Minibinder variants against universal stress protein

Target, universal stress protein: MFKKILIPIDLTEVAISKPALDASMELALQSKGVLRLVTVETLLPASFMEYVPPEFDKSQEERASQALEQISAGLALPKDNISHAVRFGGIYVEILAEADEWGADLIVIGSHRPSMATYLIGSNAKTIVRHAKCSVLVIRA

Starting binder: NSDDDDRWVLLVIRRPELGTEKIILIGWDGDKVTVDIENVQTGERLIREYDAKTFNVYKFLFSQ

Predicted complex (target, then binder):
Amino acid sequence: MFKKILIPIDLTEVAISKPALDASMELALQSKGVLRLVTVETLLPASFMEYVPPEFDKSQEERASQALEQISAGLALPKDNISHAVRFGGIYVEILAEADEWGADLIVIGSHRPSMATYLIGSNAKTIVRHAKCSVLVIRA
Amino acid sequence: NSDDDDRWVLLVIRRPELGTEKIILIGWDGDKVTVDIENVQTGERLIREYDAKTFNVYKFLFSQ
Repeated sequence: MFKKILIPIDLTEVAISKPALDASMELALQSKGVLRLVTVETLLPASFMEYVPPEFDKSQEERASQALEQISAGLALPKDNISHAVRFGGIYVEILAEADEWGADLIVIGSHRPSMATYLIGSNAKTIVRHAKCSVLVIRA
Repeated sequence: NSDDDDRWVLLVIRRPELGTEKIILIGWDGDKVTVDIENVQTGERLIREYDAKTFNVYKFLFSQ
């Protein structure tokens, strides 16, 4: 259990992801499992593409991949036990799709809500918990 | 005195081959850790308390 751990990373607020990322690393170390970092980038509407450089989509993917690589390099796991993916689309839809396609047995997500008693889990965490086929860990930091 | 008084963890364990789901809520309150385990299918619920100074959350989660 906890052999293939998927950890979504919000590249716009990496510090918020840190507690969930640390927990994912600790679980993968104990399980001798593997970790995959995933980020979901928003697709731009076709009408917006006239206002951005032609290379924007490729540059966006490359920058996201480099950011995930840098985060991965800071983890205590062996490099062969870490992978990453950049996906495009709706946040929860793409996280769930990556989990299914990669075969995750756990998704780890962070929450900045102060208490479960007040039902303040973020909308993406709530959606992932409700729709994931695998186990889900939500960590409040 | 701890800055983590509002710390919590929620684990949803899914075993589709058994058709079972457990919901585990872990909360830190001062020197206490409360673990609340619910079997979703039966509605059975177990609540246990641990000493926060000796509780290892990762070891606990991995044992589930």

All structures, and all gains, losses and ties in binding, were computed rather than measured.

1. W8K replaced a tryptophan on the binder's first strand that lay against target S111, S115, M116, V138 and R140 and hydrogen-bonded to the R113 and R140 backbones. With this mutation included, the binder was predicted to underperform its parent, the starting design. The pose shifted, leaving K8 against target L120. Binder D3 and D6 gained salt bridges, but L11, Y58 and L61 each lost packing. A positive charge probably suited this partly nonpolar, arginine-flanked site poorly.

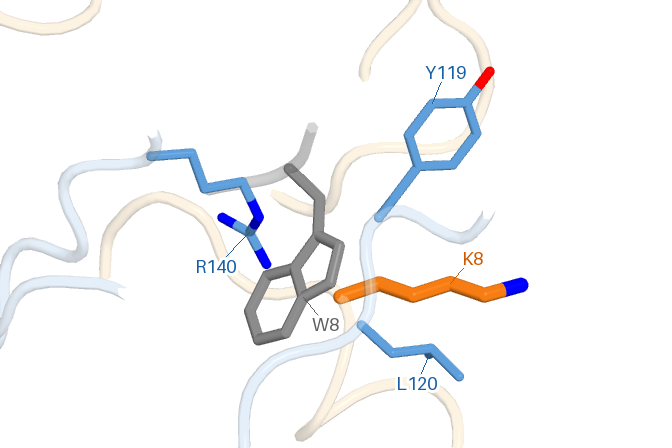
W8K with target Y119, L120 and R140, the old binder laid onto the new pose (old side chain gray, new one orange, target residues blue). Dashes in these pictures mark polar contacts in a single prediction; some don't hold up in repeat predictions, and the text doesn't count them.

2. L10P changed a first-strand leucine that touched target V138 and shared a backbone hydrogen bond with it. Predicted affinity worsened sharply, and the binder could not be placed reliably. Proline lacks an amide hydrogen and distorts strands, so it likely broke the pairing with the target's strand.

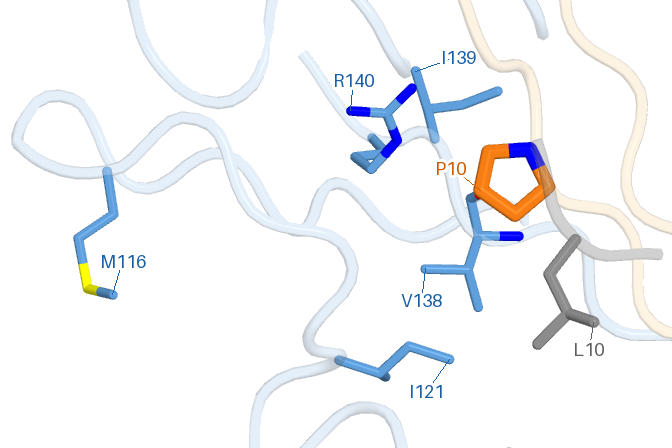
L10P with target M116, I121, V138, I139 and R140.

3. W8E put an acid in place of the tryptophan spanning target S111, S115, M116, V138 and R140. Against the target, this form performed far worse than the parent in the prediction. E8 made a salt bridge with target R140, but the pose moved and the rest of the ring's contacts disappeared. Charge pairing apparently could not replace broad packing.

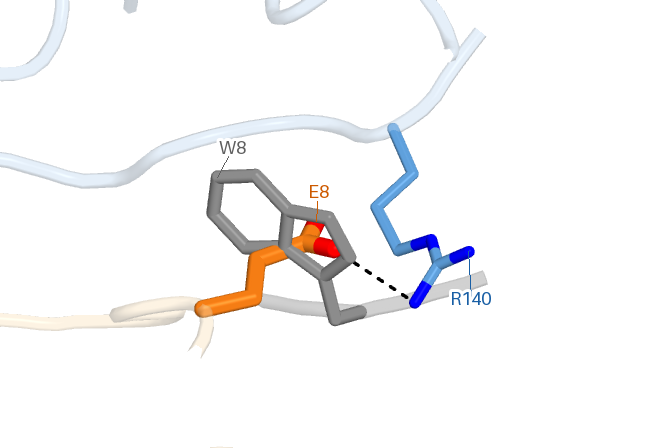
W8E with target R140, the old binder laid onto the new pose.

4. W8Q+L10Y+L25R altered the same tryptophan, the leucine on target V138 and a second-strand leucine on target M116. Modelled binding held steady, and the parent was kept. Q8 retained the backbone bond to target R140, Y10 kept its bond to target V138 while also reaching V129, and R25 had no lasting contact. Tryptophan was thus replaceable in this combination, perhaps because glutamine was uncharged or because tyrosine made up for lost packing.

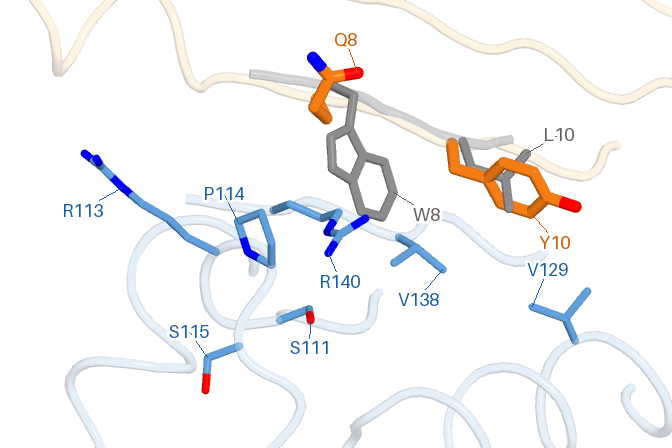
W8Q and L10Y with target S111, R113, P114, S115, V129, V138 and R140.

5. I13N+R14L+Y58H spanned the binder's first strand and helix. I13 had grazed target M1 and S135, R14 had hydrogen-bonded to target S135 and the backbones of V129, A132 and C134, and Y58 had rested on target A23, E26 and L27. The set amounted to a large downgrade in predicted binding, with no dependable pose. Leucine could not supply arginine's side-chain hydrogen bonds, a plausible cause that this trial did not isolate.

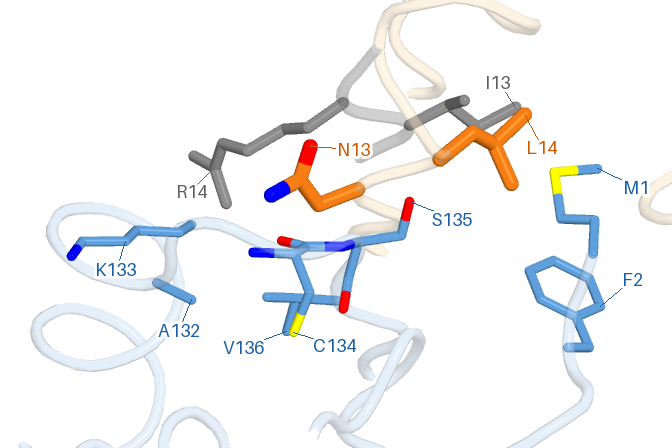
R14L and I13N laid onto the earlier design's pose, with target M1, F2, A132, K133, C134, S135 and V136.

6. R7F+Y58L+Q64M changed the tyrosine on target A23, E26 and L27, along with R7 and Q64, which only brushed target R140 and M1, respectively. Carrying these mutations, the binder was expected to fall behind the parent. F7 settled against target R140 and M64 stayed marginal, while L58 missed target A23 and W8 lost target S111. Losing the ring at position 58 may have contributed, though the other mutations could not be excluded.

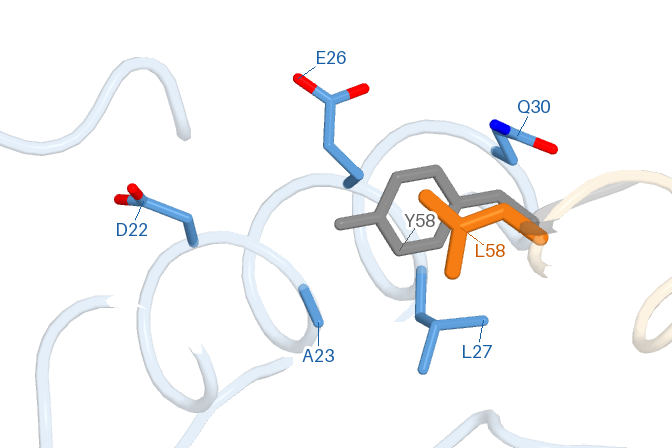
Y58L with target D22, A23, E26, L27 and Q30.

7. F62L exchanged a helix phenylalanine that leaned on target Q30 and S31. Computed affinity improved, and the variant became the parent. L62 touched target F2, L27 and Q30, suggesting that the smaller, branched side chain fitted the nearby hydrophobic surface better.

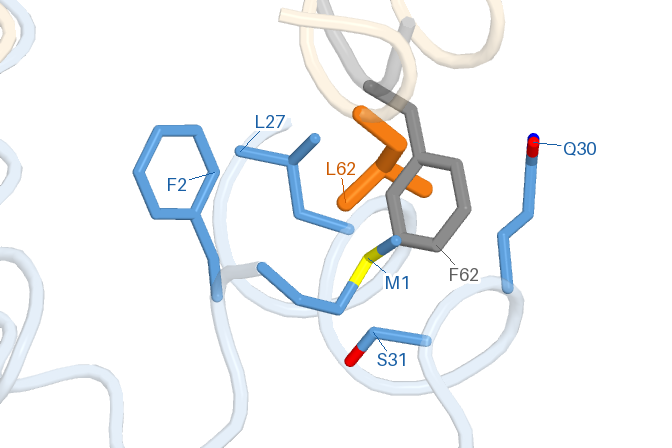
F62L with target M1, F2, L27, Q30 and S31.

8. S2L changed a loop serine that had no stable target contact. This form was predicted to perform on a par with the parent and was not kept. Leucine found no partner either, which likely explained the tie.

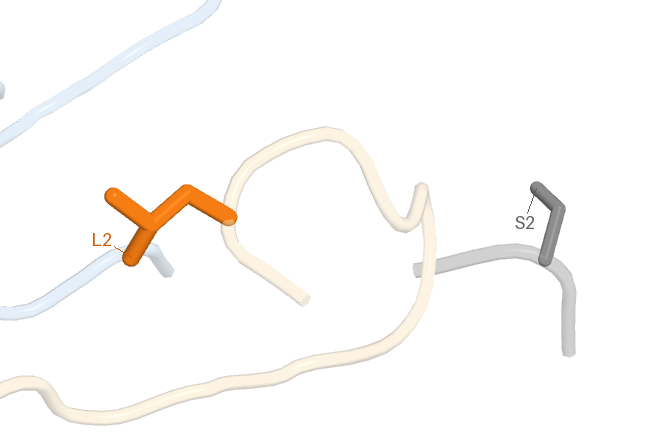
S2L, the old binder laid onto the new pose, with no target residue close enough to draw.

9. L10F+L11M+L61M replaced three leucines: L10 on target V138, L11 on target F2 and L137, and L61 on target L137. Binding stayed level in the model, so the parent stood. Those contacts survived, with F10 adding target L120 and V129 and M61 adding target L27. These positions seemed to accept other hydrophobic side chains, although the extra contacts brought no net benefit.

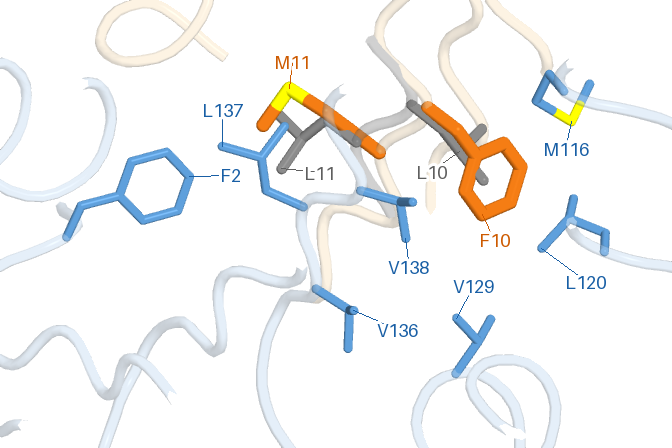
L10F and L11M with target F2, M116, L120, V129, V136, L137 and V138.

10. D3E lengthened an acidic loop residue that had no consistent hold on the target. It counted as neutral for predicted binding and was dropped. E3 was equally unengaged, and keeping the charge probably left little to distinguish the two.

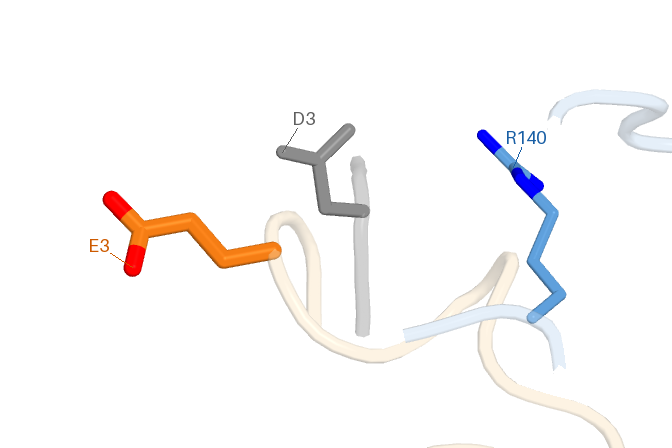
D3E with target R140.

11. K59S shortened a helix lysine that skimmed target Q30. With serine there, the binder was predicted to track the parent closely, and the parent remained. S59 still skimmed Q30, and binder D6 gained a backbone hydrogen bond to target R140. The lysine appeared to contribute little.

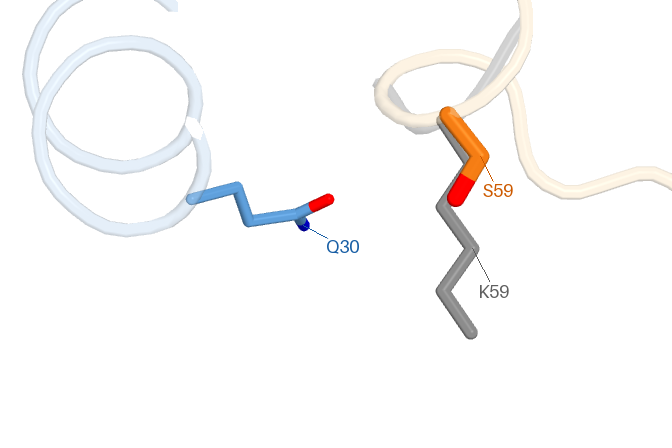
K59S with target Q30.

12. K32T changed a third-strand lysine with no regular target partner. Computed affinity was maintained, and the mutation was set aside. Binder W8 picked up contact with target S115, but T32 made none, consistent with a position outside the interface.

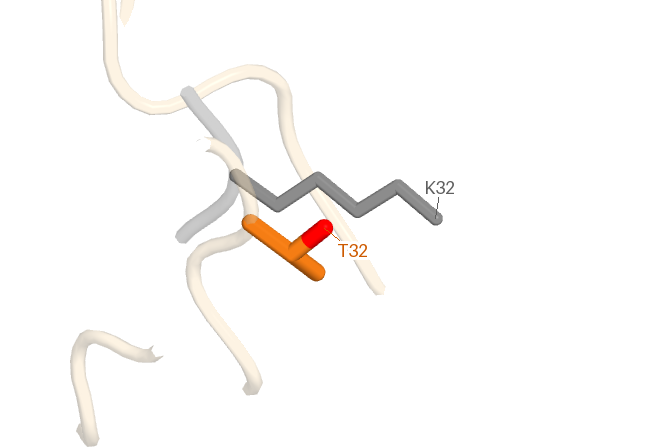
K32T, with no target residue close enough to draw.

13. S2L+D5Y+L46K altered two loop residues and one on the fourth strand, none in steady contact with the target. This form outperformed the parent in the prediction and replaced it. The new side chains also stayed off the target. Elsewhere, binder R7 gained target A141 and V9 gained target I139, while L10 lost its packing against target V138. The contacts did not clearly explain the gain, and S2L alone had been neutral.

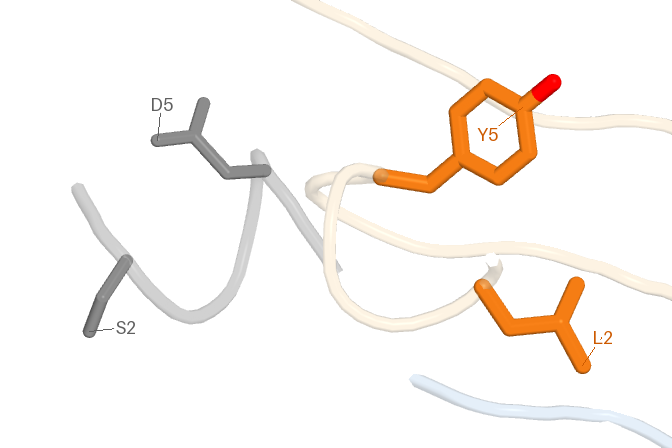
D5Y and S2L, with no target residue close enough to draw.

14. V9M replaced a first-strand valine lying on target L137 and I139. Modelled binding rose, and the mutation was carried forward. M9 touched the same pair, and binder W8 regained target S111. The longer, flexible side chain probably covered this hydrophobic stretch more snugly.

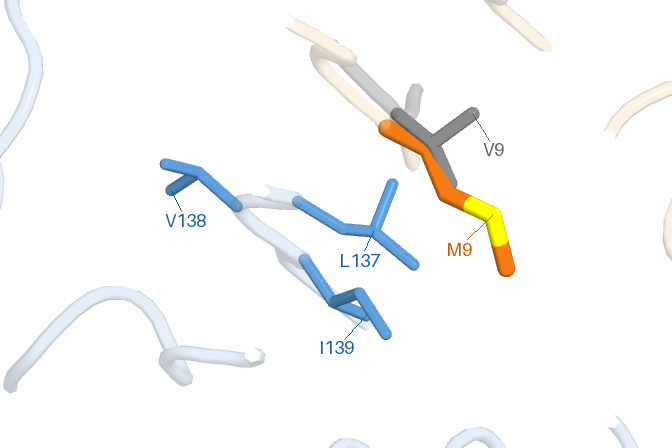
V9M with target L137, V138 and I139.

15. Y58F removed the hydroxyl from the ring resting on target A23, E26 and L27. It was a neutral mutation for predicted binding and was not adopted. F58 kept the same partners, although binder D3 lost a salt bridge to target R140. The ring seemed to matter more than its hydroxyl.

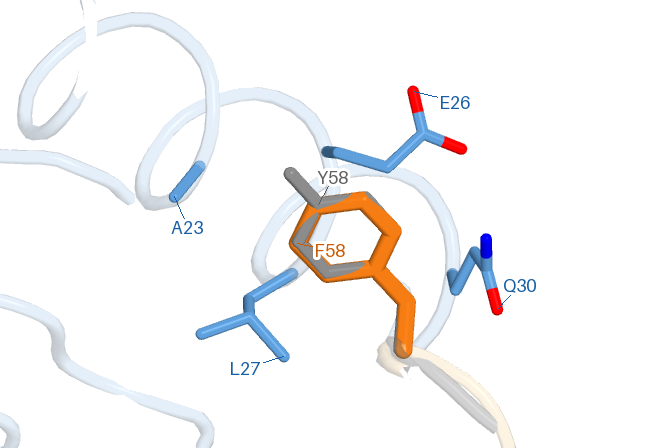
Y58F with target A23, E26, L27 and Q30.

16. K59L+L61N+L62F reworked the helix, where K59 grazed target Q30, L61 covered target L27 and L137, and L62 met target F2, L27, Q30 and S31. With this set, the binder was expected to trail the parent by a wide margin, and no reliable pose emerged. L62F undid an earlier gain, but designs with F62 had still docked, so polar N61 on a hydrophobic patch was a likely further cause.

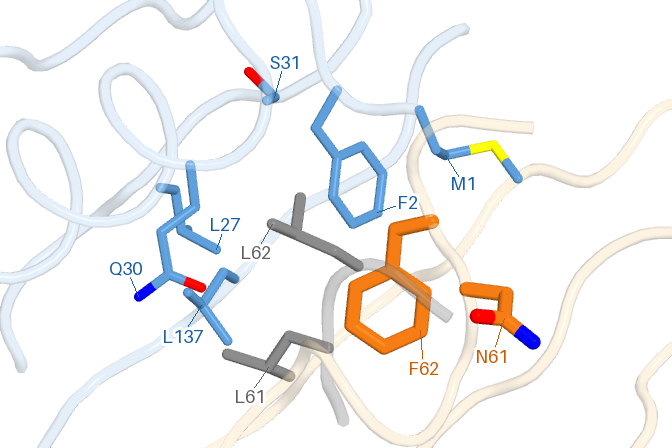
L62F and L61N laid onto the earlier design's pose, with target M1, F2, L27, Q30, S31 and L137.

17. L2P+R15N+K59S changed L2, which brushed target Y119 and R140, R15, which lay on target M1, and K59, at the fringe of target Q30. Predicted affinity was about the same, leaving the parent in place. P2 and N15 had no lasting contacts, S59 still grazed Q30, and binder W8 lost target S111. The lost contacts were probably peripheral.

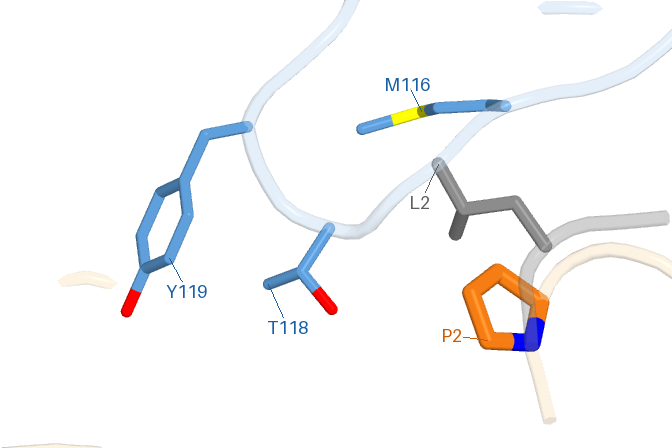
L2P with target M116, T118 and Y119.

18. L10E+L11G+L62K replaced L10, backbone-paired with target V138, L11, on target F2 and L137, and L62, on target F2, L27, Q30 and S31. This form fared far worse than the parent in the prediction, and its placement was uncertain. Glycine likely removed packing and loosened the strand, while the new charges faced largely nonpolar surfaces. Their separate effects were unresolved.

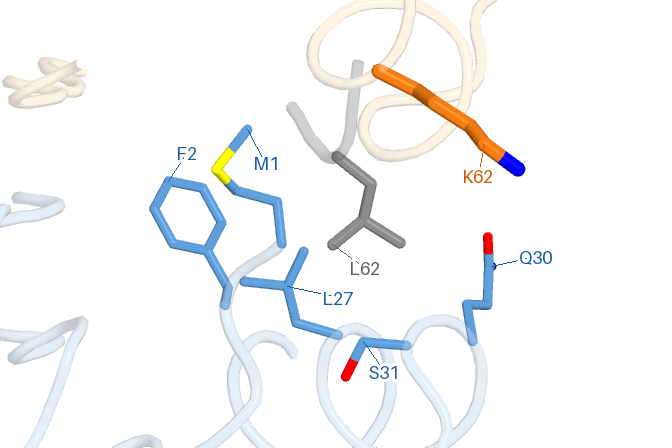
L62K laid onto the earlier design's pose, with target M1, F2, L27, Q30 and S31.

The best design came from trial 14. It carried S2L+D5Y+V9M+L46K+F62L, had a confidently modelled interface and was predicted to bind far better than the start.

Final binder: NLDDYDRWMLLVIRRPELGTEKIILIGWDGDKVTVDIENVQTGERKIREYDAKTFNVYKFLLSQ

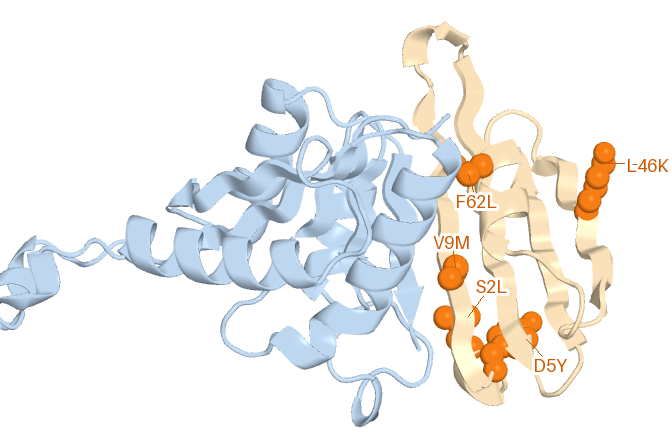
The final complex, with the target pale blue, the binder pale orange and side chains that differ from the start as orange spheres.

The predictions favored a binder strand paired with the target's, with backbone hydrogen bonds from positions 8, 10 and 12 to target R140, V138 and V136. Along that strand, they preferred tryptophan over charged residues at 8, although glutamine passed in one combination, and methionine over valine at 9. Leucine or an aromatic residue suited 10, leucine or methionine suited 11, and arginine at 14 reached the backbone of target V129 and A132.

On the binder's helix, they favored an aromatic tyrosine or phenylalanine at 58, leucine or methionine at 61, and leucine at 62, together covering the surface around target F2, L27 and L137. They disfavored proline at 10 and charge at 8, as well as combinations that removed R14, stripped the side chain from 11 or made 61 or 62 polar.